# Nanobody designs against Devosia FlaF

The target is the flagellar biosynthesis regulator FlaF from Devosia, possibly a single domain of it: MLLVKAAMGIQRVRDQWPVSFGELRVALTFNRKLWTVFMGSSVRDDNTLPAAVRQNVANLGIFILNETREILLEPTAPAKLDVLININRQLAAGLRGS

The starting binder is a 121-residue nanobody: QVQLVESGGGLVQAGGSLRLSCTASGYGSIFKRLAWYRQAPGKERELVAAISLGRSTNYADSVKGRFTISRDNTKNTVSLQMDSLKPEDTAVYYCNARRFVFRPGEETDFWGQGTQVTVSS

The two are predicted to dock like this:
Amino acid sequence: MLLVKAAMGIQRVRDQWPVSFGELRVALTFNRKLWTVFMGSSVRDDNTLPAAVRQNVANLGIFILNETREILLEPTAPAKLDVLININRQLAAGLRGS
Amino acid sequence: QVQLVESGGGLVQAGGSLRLSCTASGYGSIFKRLAWYRQAPGKERELVAAISLGRSTNYADSVKGRFTISRDNTKNTVSLQMDSLKPEDTAVYYCNARRFVFRPGEETDFWGQGTQVTVSS
């Protein structure tokens, strides 16, 4: 649910490019906060996901945080947003099929 | 279904350069690792270079300083720039991709068909 909502927010920015820096920052910040929560939950003992999936969430979270920082420092390539959107959609699909 | 398509192989003189490219088809795939392997006749397949999603690289000792791996995540491509080529670099070069596992049992390891690189003396 929230993964798809975050992806839709980024997709709107992607589709409406160019956008203001503020619009870009709002969409990316929502996604960054969500991934911070996912990274935190991936290390909890009561997490029911398989260990390999939890490690993937942690590694993807690091990538999301680093890529978000780089996009906000140099917001010149809207195609970079597609990777973030795809990651969210793939994880959401994987969680629904588990 | 993920398919990997290599290009850029061929015949080159020693000291020359080639650039290999590999594009992954199958939209939506996110690859945690892209790599090039090679296999010369009578030898085991060996890792040449690998690159993570975050662009950390790993090279075989025999190619360090001569080969450069790179990736473009927006196009799902991995490239290998091969400079200062030697006859011992002659091999079939294979593209390899490993994707993130989101569900147990998913296929995660994919190989291209290979492209021939021949370095003449």

The site is a mostly helical surface of FlaF, where the hydrophobic Leu60, Phe63, Ile87 and Leu91 lie alongside the polar Asn56, Asn86 and Gln90. All three of the nanobody's CDR loops reach it, as does framework residue Thr74. Numbering runs sequentially along each chain and follows no antibody scheme.

Nothing here has been measured in a lab: every structure and every effect comes from computation. Each design is compared with its parent, the best design up to that point.

Design 1. The binder's Gly28 goes to Phe, Leu53 to Lys and Phe100 to Arg. In the parent, the backbone of Gly28 (CDR1) hydrogen-bonds to FlaF's Gln90, Leu53 (CDR2) rests on its Phe63, and Phe100 (CDR3) lies against its Asn56 and Leu60. Predicted affinity falls sharply, and no reliable binding mode emerges. Two hydrophobic contact residues become charged, which is plausibly costly, though the three effects cannot be separated.

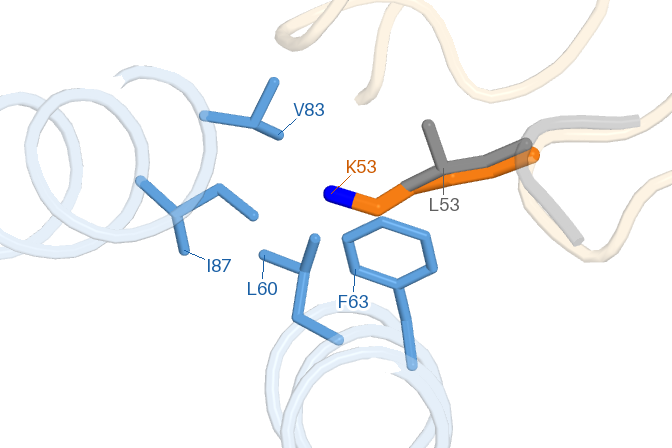
Leu53 to Lys, laid onto the parent's pose near FlaF's Leu60, Phe63, Val83 and Ile87, with the old side chain gray, the new one orange and the target blue. Only one of the repeated predictions is pictured each time, with dashes for its possible hydrogen bonds; the description keeps to bonds found in a majority of the models.

Design 2. The binder's Ser29 goes to Pro, Leu53 to Ile and Phe102 to Met. Ser29 in CDR1 grazes the target's Gln90, Leu53 meets its Phe63, and Phe102 in CDR3 covers its Leu60 and Leu91. The combination is predicted to destabilize the complex, and the nanobody's placement becomes uncertain. Proline may constrain CDR1, or methionine may be a poor substitute for a flat ring.

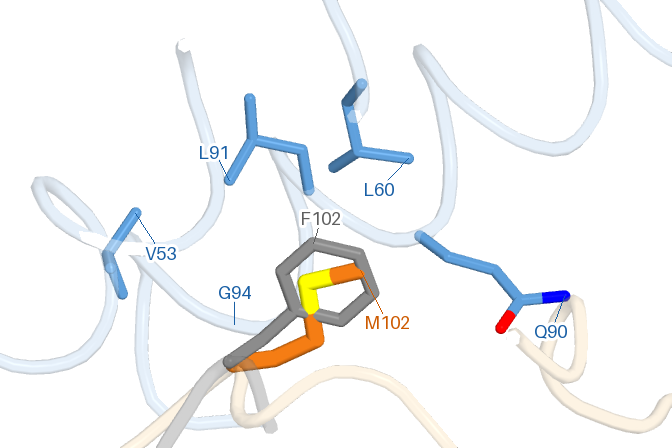
Phe102 to Met, with FlaF's Val53, Leu60, Gln90, Leu91 and Gly94.

Design 3. The binder's Leu53, which sits against FlaF's Phe63, goes to Ile alone. Predicted affinity holds steady, and the parent stays. Isoleucine keeps the contact, as suits an aliphatic side chain of the same size, although the binder's Gly28 loses its hydrogen bond to the target's Gln90. The loss in design 2 therefore probably involves the other two swaps.

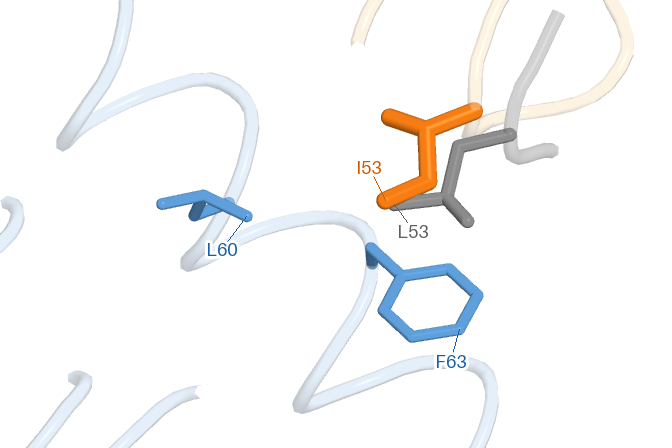
Leu53 to Ile, beside FlaF's Leu60 and Phe63.

Design 4. The binder's Leu53 goes to Met, Val101 to Thr and Arg103 to Leu. Leu53 touches the target's Phe63, while in CDR3 the Val101 backbone hydrogen-bonds to the target's Asn56 and Arg103 leans on its Gly97. The complex is predicted to be much less stable. With no dependable pose to inspect, the cause remains open.

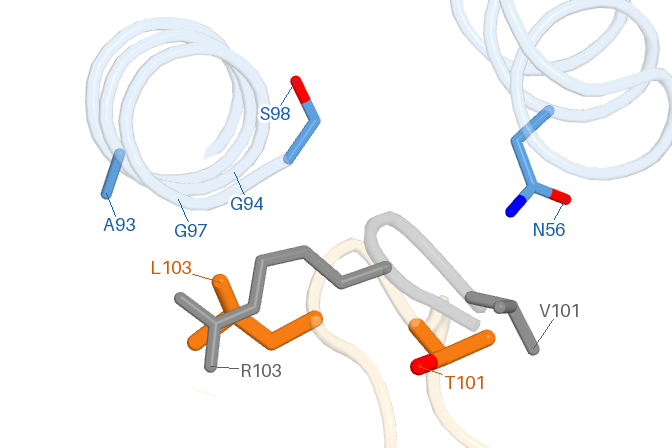
Arg103 to Leu and Val101 to Thr, near FlaF's Asn56, Gly94 and Gly97.

Design 5. The only swap is the binder's Leu53 to Trp, at the contact with FlaF's Phe63. Predicted affinity drops steeply, and the nanobody finds no convincing position. Since isoleucine is tolerated, the likely problem is that an indole is too bulky for this spot.

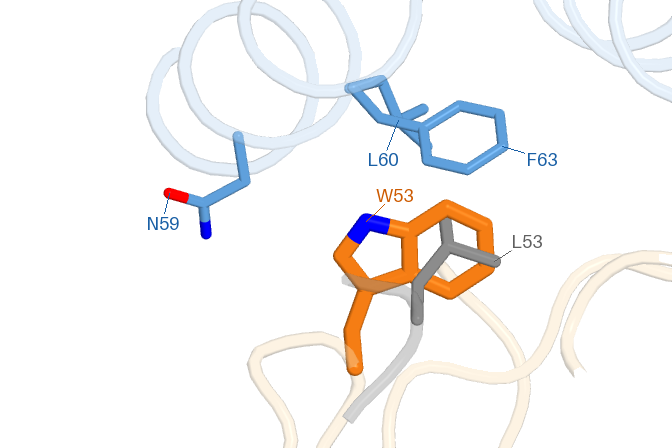
Leu53 to Trp, with FlaF's Asn59, Leu60 and Phe63.

Design 6. The binder's Leu53 goes to Trp, Val101 to Ser and Phe102 to Ile. The old residues supply, in turn, the contact with FlaF's Phe63, the backbone bond to its Asn56 and the cover over its Leu60 and Leu91. The set is predicted to destabilize the complex severely, leaving no credible pose. Trp53 does that much alone, so little can be learned about the CDR3 swaps.

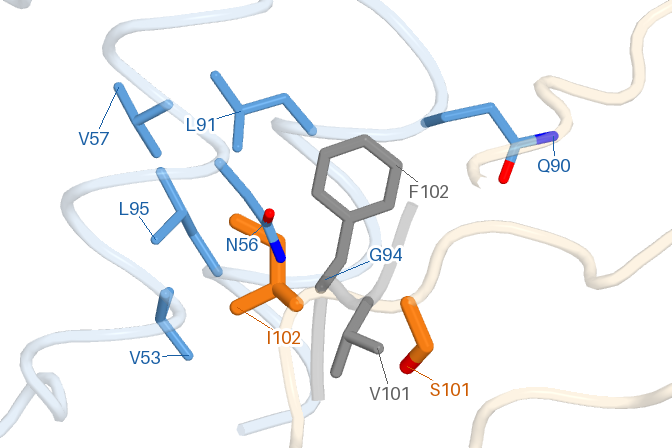
Phe102 to Ile and Val101 to Ser, near FlaF's Val53, Asn56, Gln90 and Leu91.

Design 7. The binder's Ile30, a CDR1 residue nestled against the target's Asn86 and Ile87, goes to Tyr. A large fall in predicted affinity follows, and the docking is unresolved. A long ring with a polar tip probably cannot fit where the compact isoleucine meets the helix.

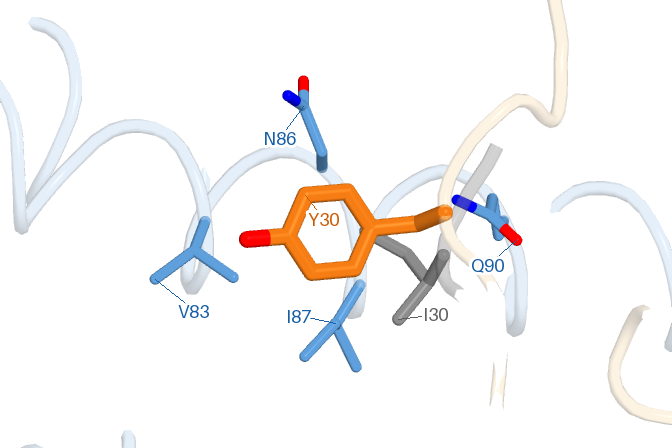
Ile30 to Tyr, facing FlaF's Val83, Asn86, Ile87 and Gln90.

Design 8. The binder's Gly54 goes to Asn and Phe102 to Trp. Gly54 in CDR2 has no consistent target contact, and Phe102 lies on FlaF's Leu60 and Leu91. The pair is predicted to stabilize the complex greatly, and this design becomes the parent. Trp102 keeps both leucines and also reaches the target's Val53, Asn56, Gln90 and Gly94. Asn54 only brushes FlaF's Asn59, Ile62 and Phe63, and the binder's Thr74 gains a contact with the target's Lys80. The broad indole, spanning two helical stretches, looks like the main contributor, but neither swap is tested alone.

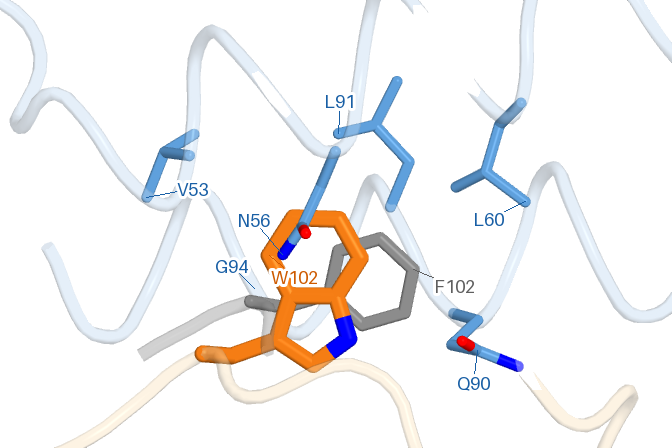
Phe102 to Trp, among FlaF's Val53, Asn56, Leu60, Gln90, Leu91 and Gly94.

Design 9. The binder's Leu53 goes to Glu, Asn54 to Ile and Trp102 to Asn. Leu53 rests on FlaF's Phe63, Asn54 skims the surface nearby, and Trp102 fills the patch around the target's Leu60 and Leu91. Predicted affinity falls a long way, with no trustworthy pose. Putting charged or polar groups at two hydrophobic contacts is the probable cause, though the swaps are confounded.

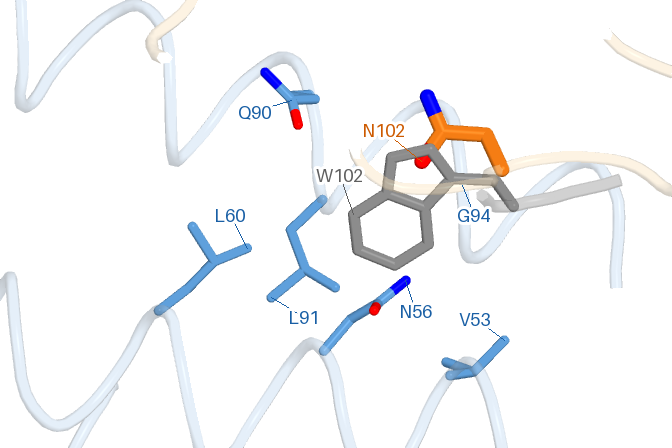
Trp102 to Asn, laid onto the parent's pose by FlaF's Val53, Leu60, Gln90 and Leu91.

Design 10. The binder's Val101 goes to Thr and Trp102 to Tyr. Val101 bonds through its backbone to the target's Asn56, and Trp102 spans the patch from the target's Val53 to its Gly94. These swaps are predicted to destabilize the complex. Thr101 keeps the backbone bond. Tyr102 retains FlaF's Leu60, Gln90, Leu91 and Gly94 but no longer reaches Val53 or Asn56. That suggests the smaller ring underfills the patch, although threonine may share the cost.

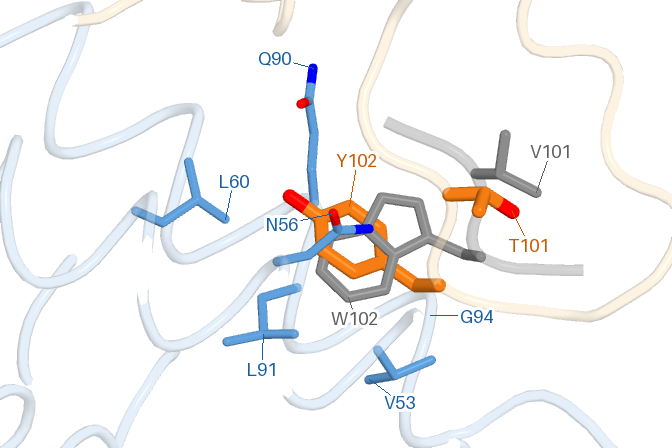
Trp102 to Tyr and Val101 to Thr, with FlaF's Val53, Asn56, Leu60 and Leu91.

Design 11. The binder's Ser29, in glancing contact with FlaF's Gln90, goes to Asn. Predicted affinity is essentially unchanged, and the swap is not kept. Asn29 touches the same glutamine just as lightly, so one small polar residue seems to serve as well as the other in this parent.

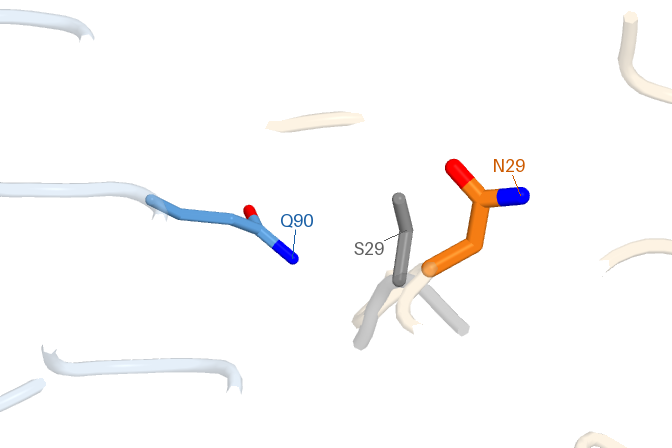
Ser29 to Asn, next to FlaF's Gln90.

Design 12. The binder's Phe100, which in this parent lies across the target's Asn56, Asn59 and Leu60, goes to Tyr. The predicted stability of the complex is about the same, so the parent stands. Tyr100 keeps FlaF's Asn56 and Leu60 but loses Asn59, while the binder's Asn54 settles against the target's Phe63. The ring appears to do the same job, and the hydroxyl shows no hydrogen bond to the target.

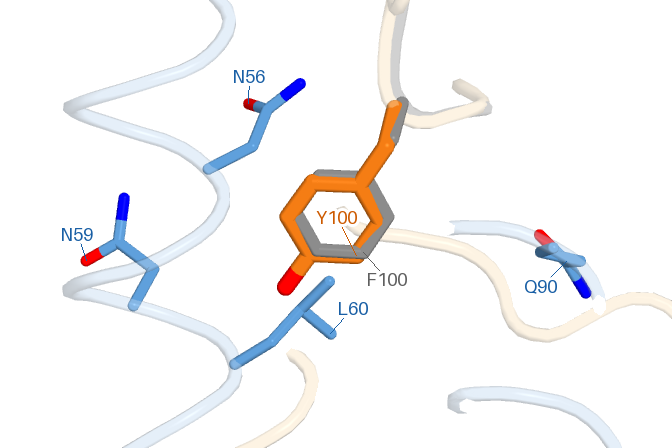
Phe100 to Tyr, with FlaF's Asn56, Asn59, Leu60 and Gln90.

Design 13. The binder's Leu53, the partner of FlaF's Phe63, goes to Asp. This is predicted to destabilize the complex heavily, and no pose can be assigned with confidence. A short carboxylate would likely give up water and gain little from a phenyl face. Together with designs 3 and 5, this suggests that both size and hydrophobicity matter here.

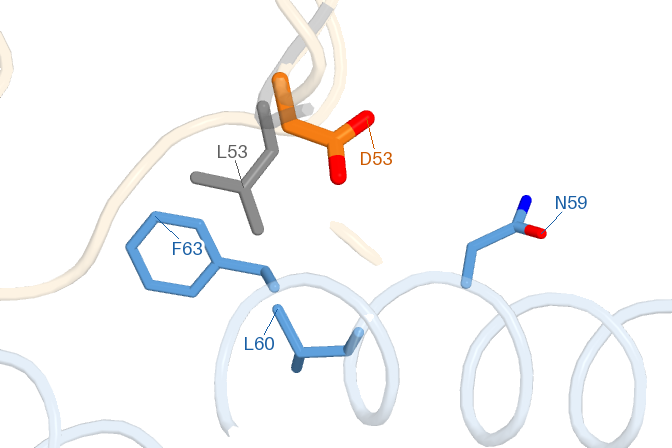
Leu53 to Asp, near FlaF's Asn59, Leu60 and Phe63.

Design 14. The binder's Ser29 goes to Thr and Ile30 to Leu. Ser29 lightly touches the target's Gln90, and Ile30 now sits on its Ile87. Predicted affinity falls. Thr29 has no lasting target contact, while Leu30 keeps FlaF's Ile87 and adds Val83. The altered branching may shift CDR1, but the contacts do not clearly explain the loss.

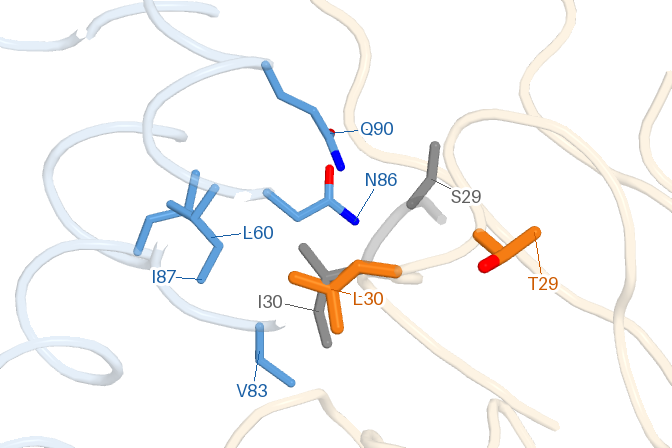
Ile30 to Leu and Ser29 to Thr, along FlaF's Val83, Asn86, Ile87 and Gln90.

Design 15. The binder's Phe100 goes to His, Val101 to Leu and Arg103 to Thr. Phe100 covers FlaF's Asn56, Asn59 and Leu60, the Val101 backbone bonds to its Asn56, and Arg103 just reaches its Gly97. The predicted complex is far weaker, and its geometry is uncertain. The smaller, more polar histidine may cover the target's Leu60 poorly. Losing Arg103 could also matter, since design 4 replaces it too.

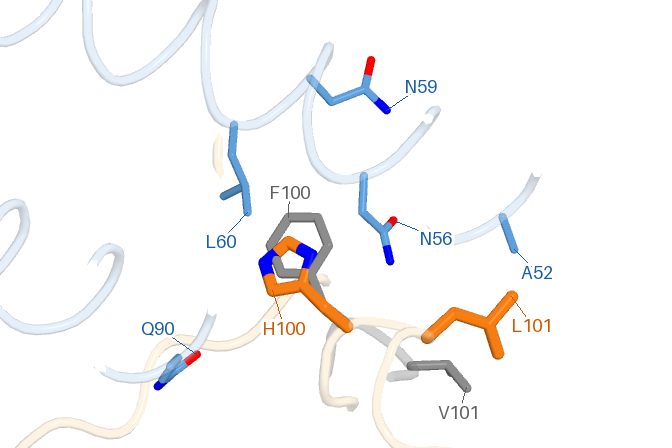
Phe100 to His and Val101 to Leu, near FlaF's Asn56, Asn59 and Leu60.

Design 16. The binder's Gly28 goes to Lys, Phe100 to Tyr and Val101 to Leu. In this parent the backbones of Gly28 and Val101 hydrogen-bond to FlaF's Asn86 and Asn56 respectively, and Phe100 lies on its Asn56, Asn59 and Leu60. Predicted affinity rises, and all three swaps carry forward. Lys28 and Leu101 preserve the backbone bonds. Tyr100 keeps the ring's contacts and adds a hydrogen bond to the target's Asn59, and the binder's Ser29 sits more firmly on the target's Gln90. The new bond may help, but tyrosine alone is neutral in design 12, so the gain belongs to the combination.

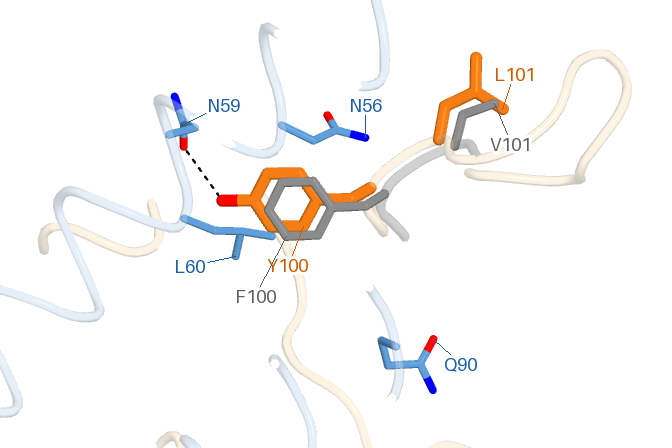
Phe100 to Tyr and Val101 to Leu, with FlaF's Asn56, Asn59, Leu60 and Gln90.

Design 17. The binder's Ser29, now resting against FlaF's Gln90, goes to Asn. The swap is predicted to stabilize the complex and is kept. Asn29 has the same partner, so the contacts alone do not account for the gain. The same swap is neutral in design 11, and the closer approach to the glutamine in this parent may let the larger amide contribute.

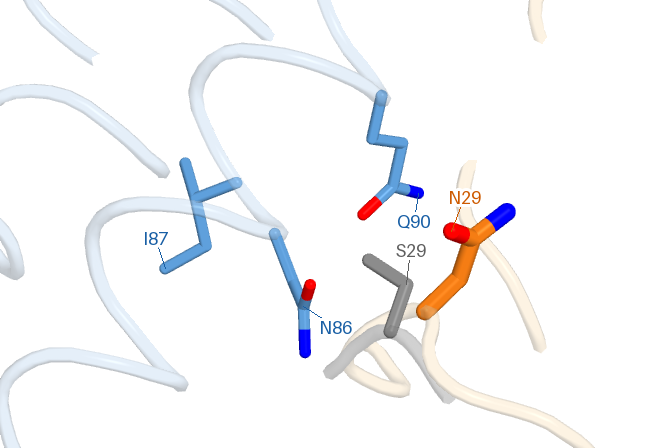
Ser29 to Asn, with FlaF's Asn86, Ile87 and Gln90.

Design 17 is the best overall, with a confidently modelled interface and a predicted affinity far above that of the start. It carries Lys28, Asn29, Asn54, Tyr100, Leu101 and Trp102: QVQLVESGGGLVQAGGSLRLSCTASGYKNIFKRLAWYRQAPGKERELVAAISLNRSTNYADSVKGRFTISRDNTKNTVSLQMDSLKPEDTAVYYCNARRYLWRPGEETDFWGQGTQVTVSS

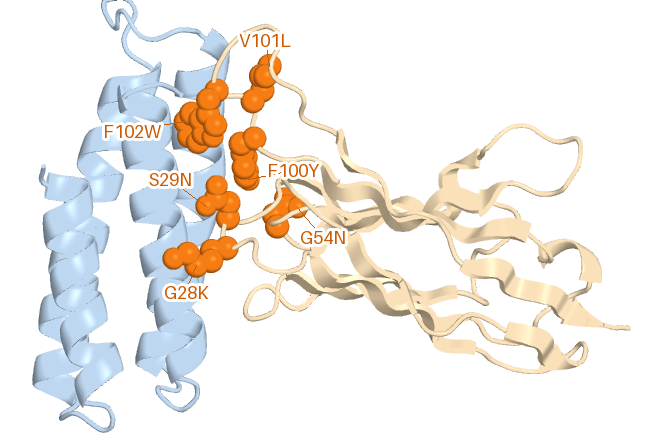
The whole final complex, with FlaF pale blue, the nanobody pale orange and the side chains that differ from the start as orange spheres.

On this target, the predictions favor an interface centered on two aromatic residues in CDR3. Binder position 102 does best with tryptophan, which covers FlaF's Val53, Asn56, Leu60, Gln90, Leu91 and Gly94. Every design with Met, Ile, Asn or Tyr there loses ground, though always alongside other swaps. Position 100 suits phenylalanine or tyrosine over the target's Leu60, and tyrosine can also bond to its Asn59.

The flanking contacts favor medium aliphatic side chains: leucine or isoleucine at binder position 53 against FlaF's Phe63, and isoleucine at position 30 against its Ile87. Binder positions 28 and 101 hydrogen-bond through the backbone to the target's Asn86 and Asn56, and accept lysine and leucine respectively. Asparagine at 29 is favored against FlaF's Gln90 once the swaps of design 16 are present. The binder's framework residues Asn73 and Thr74 complete the interface around the target's Ala79, Lys80 and Val83, but are never varied.

The predictions argue most clearly against tryptophan or aspartate at binder position 53 and tyrosine at 30. With weaker evidence, drawn only from combined swaps, they also discourage other charges at 53, arginine or histidine at 100, and replacing Arg103.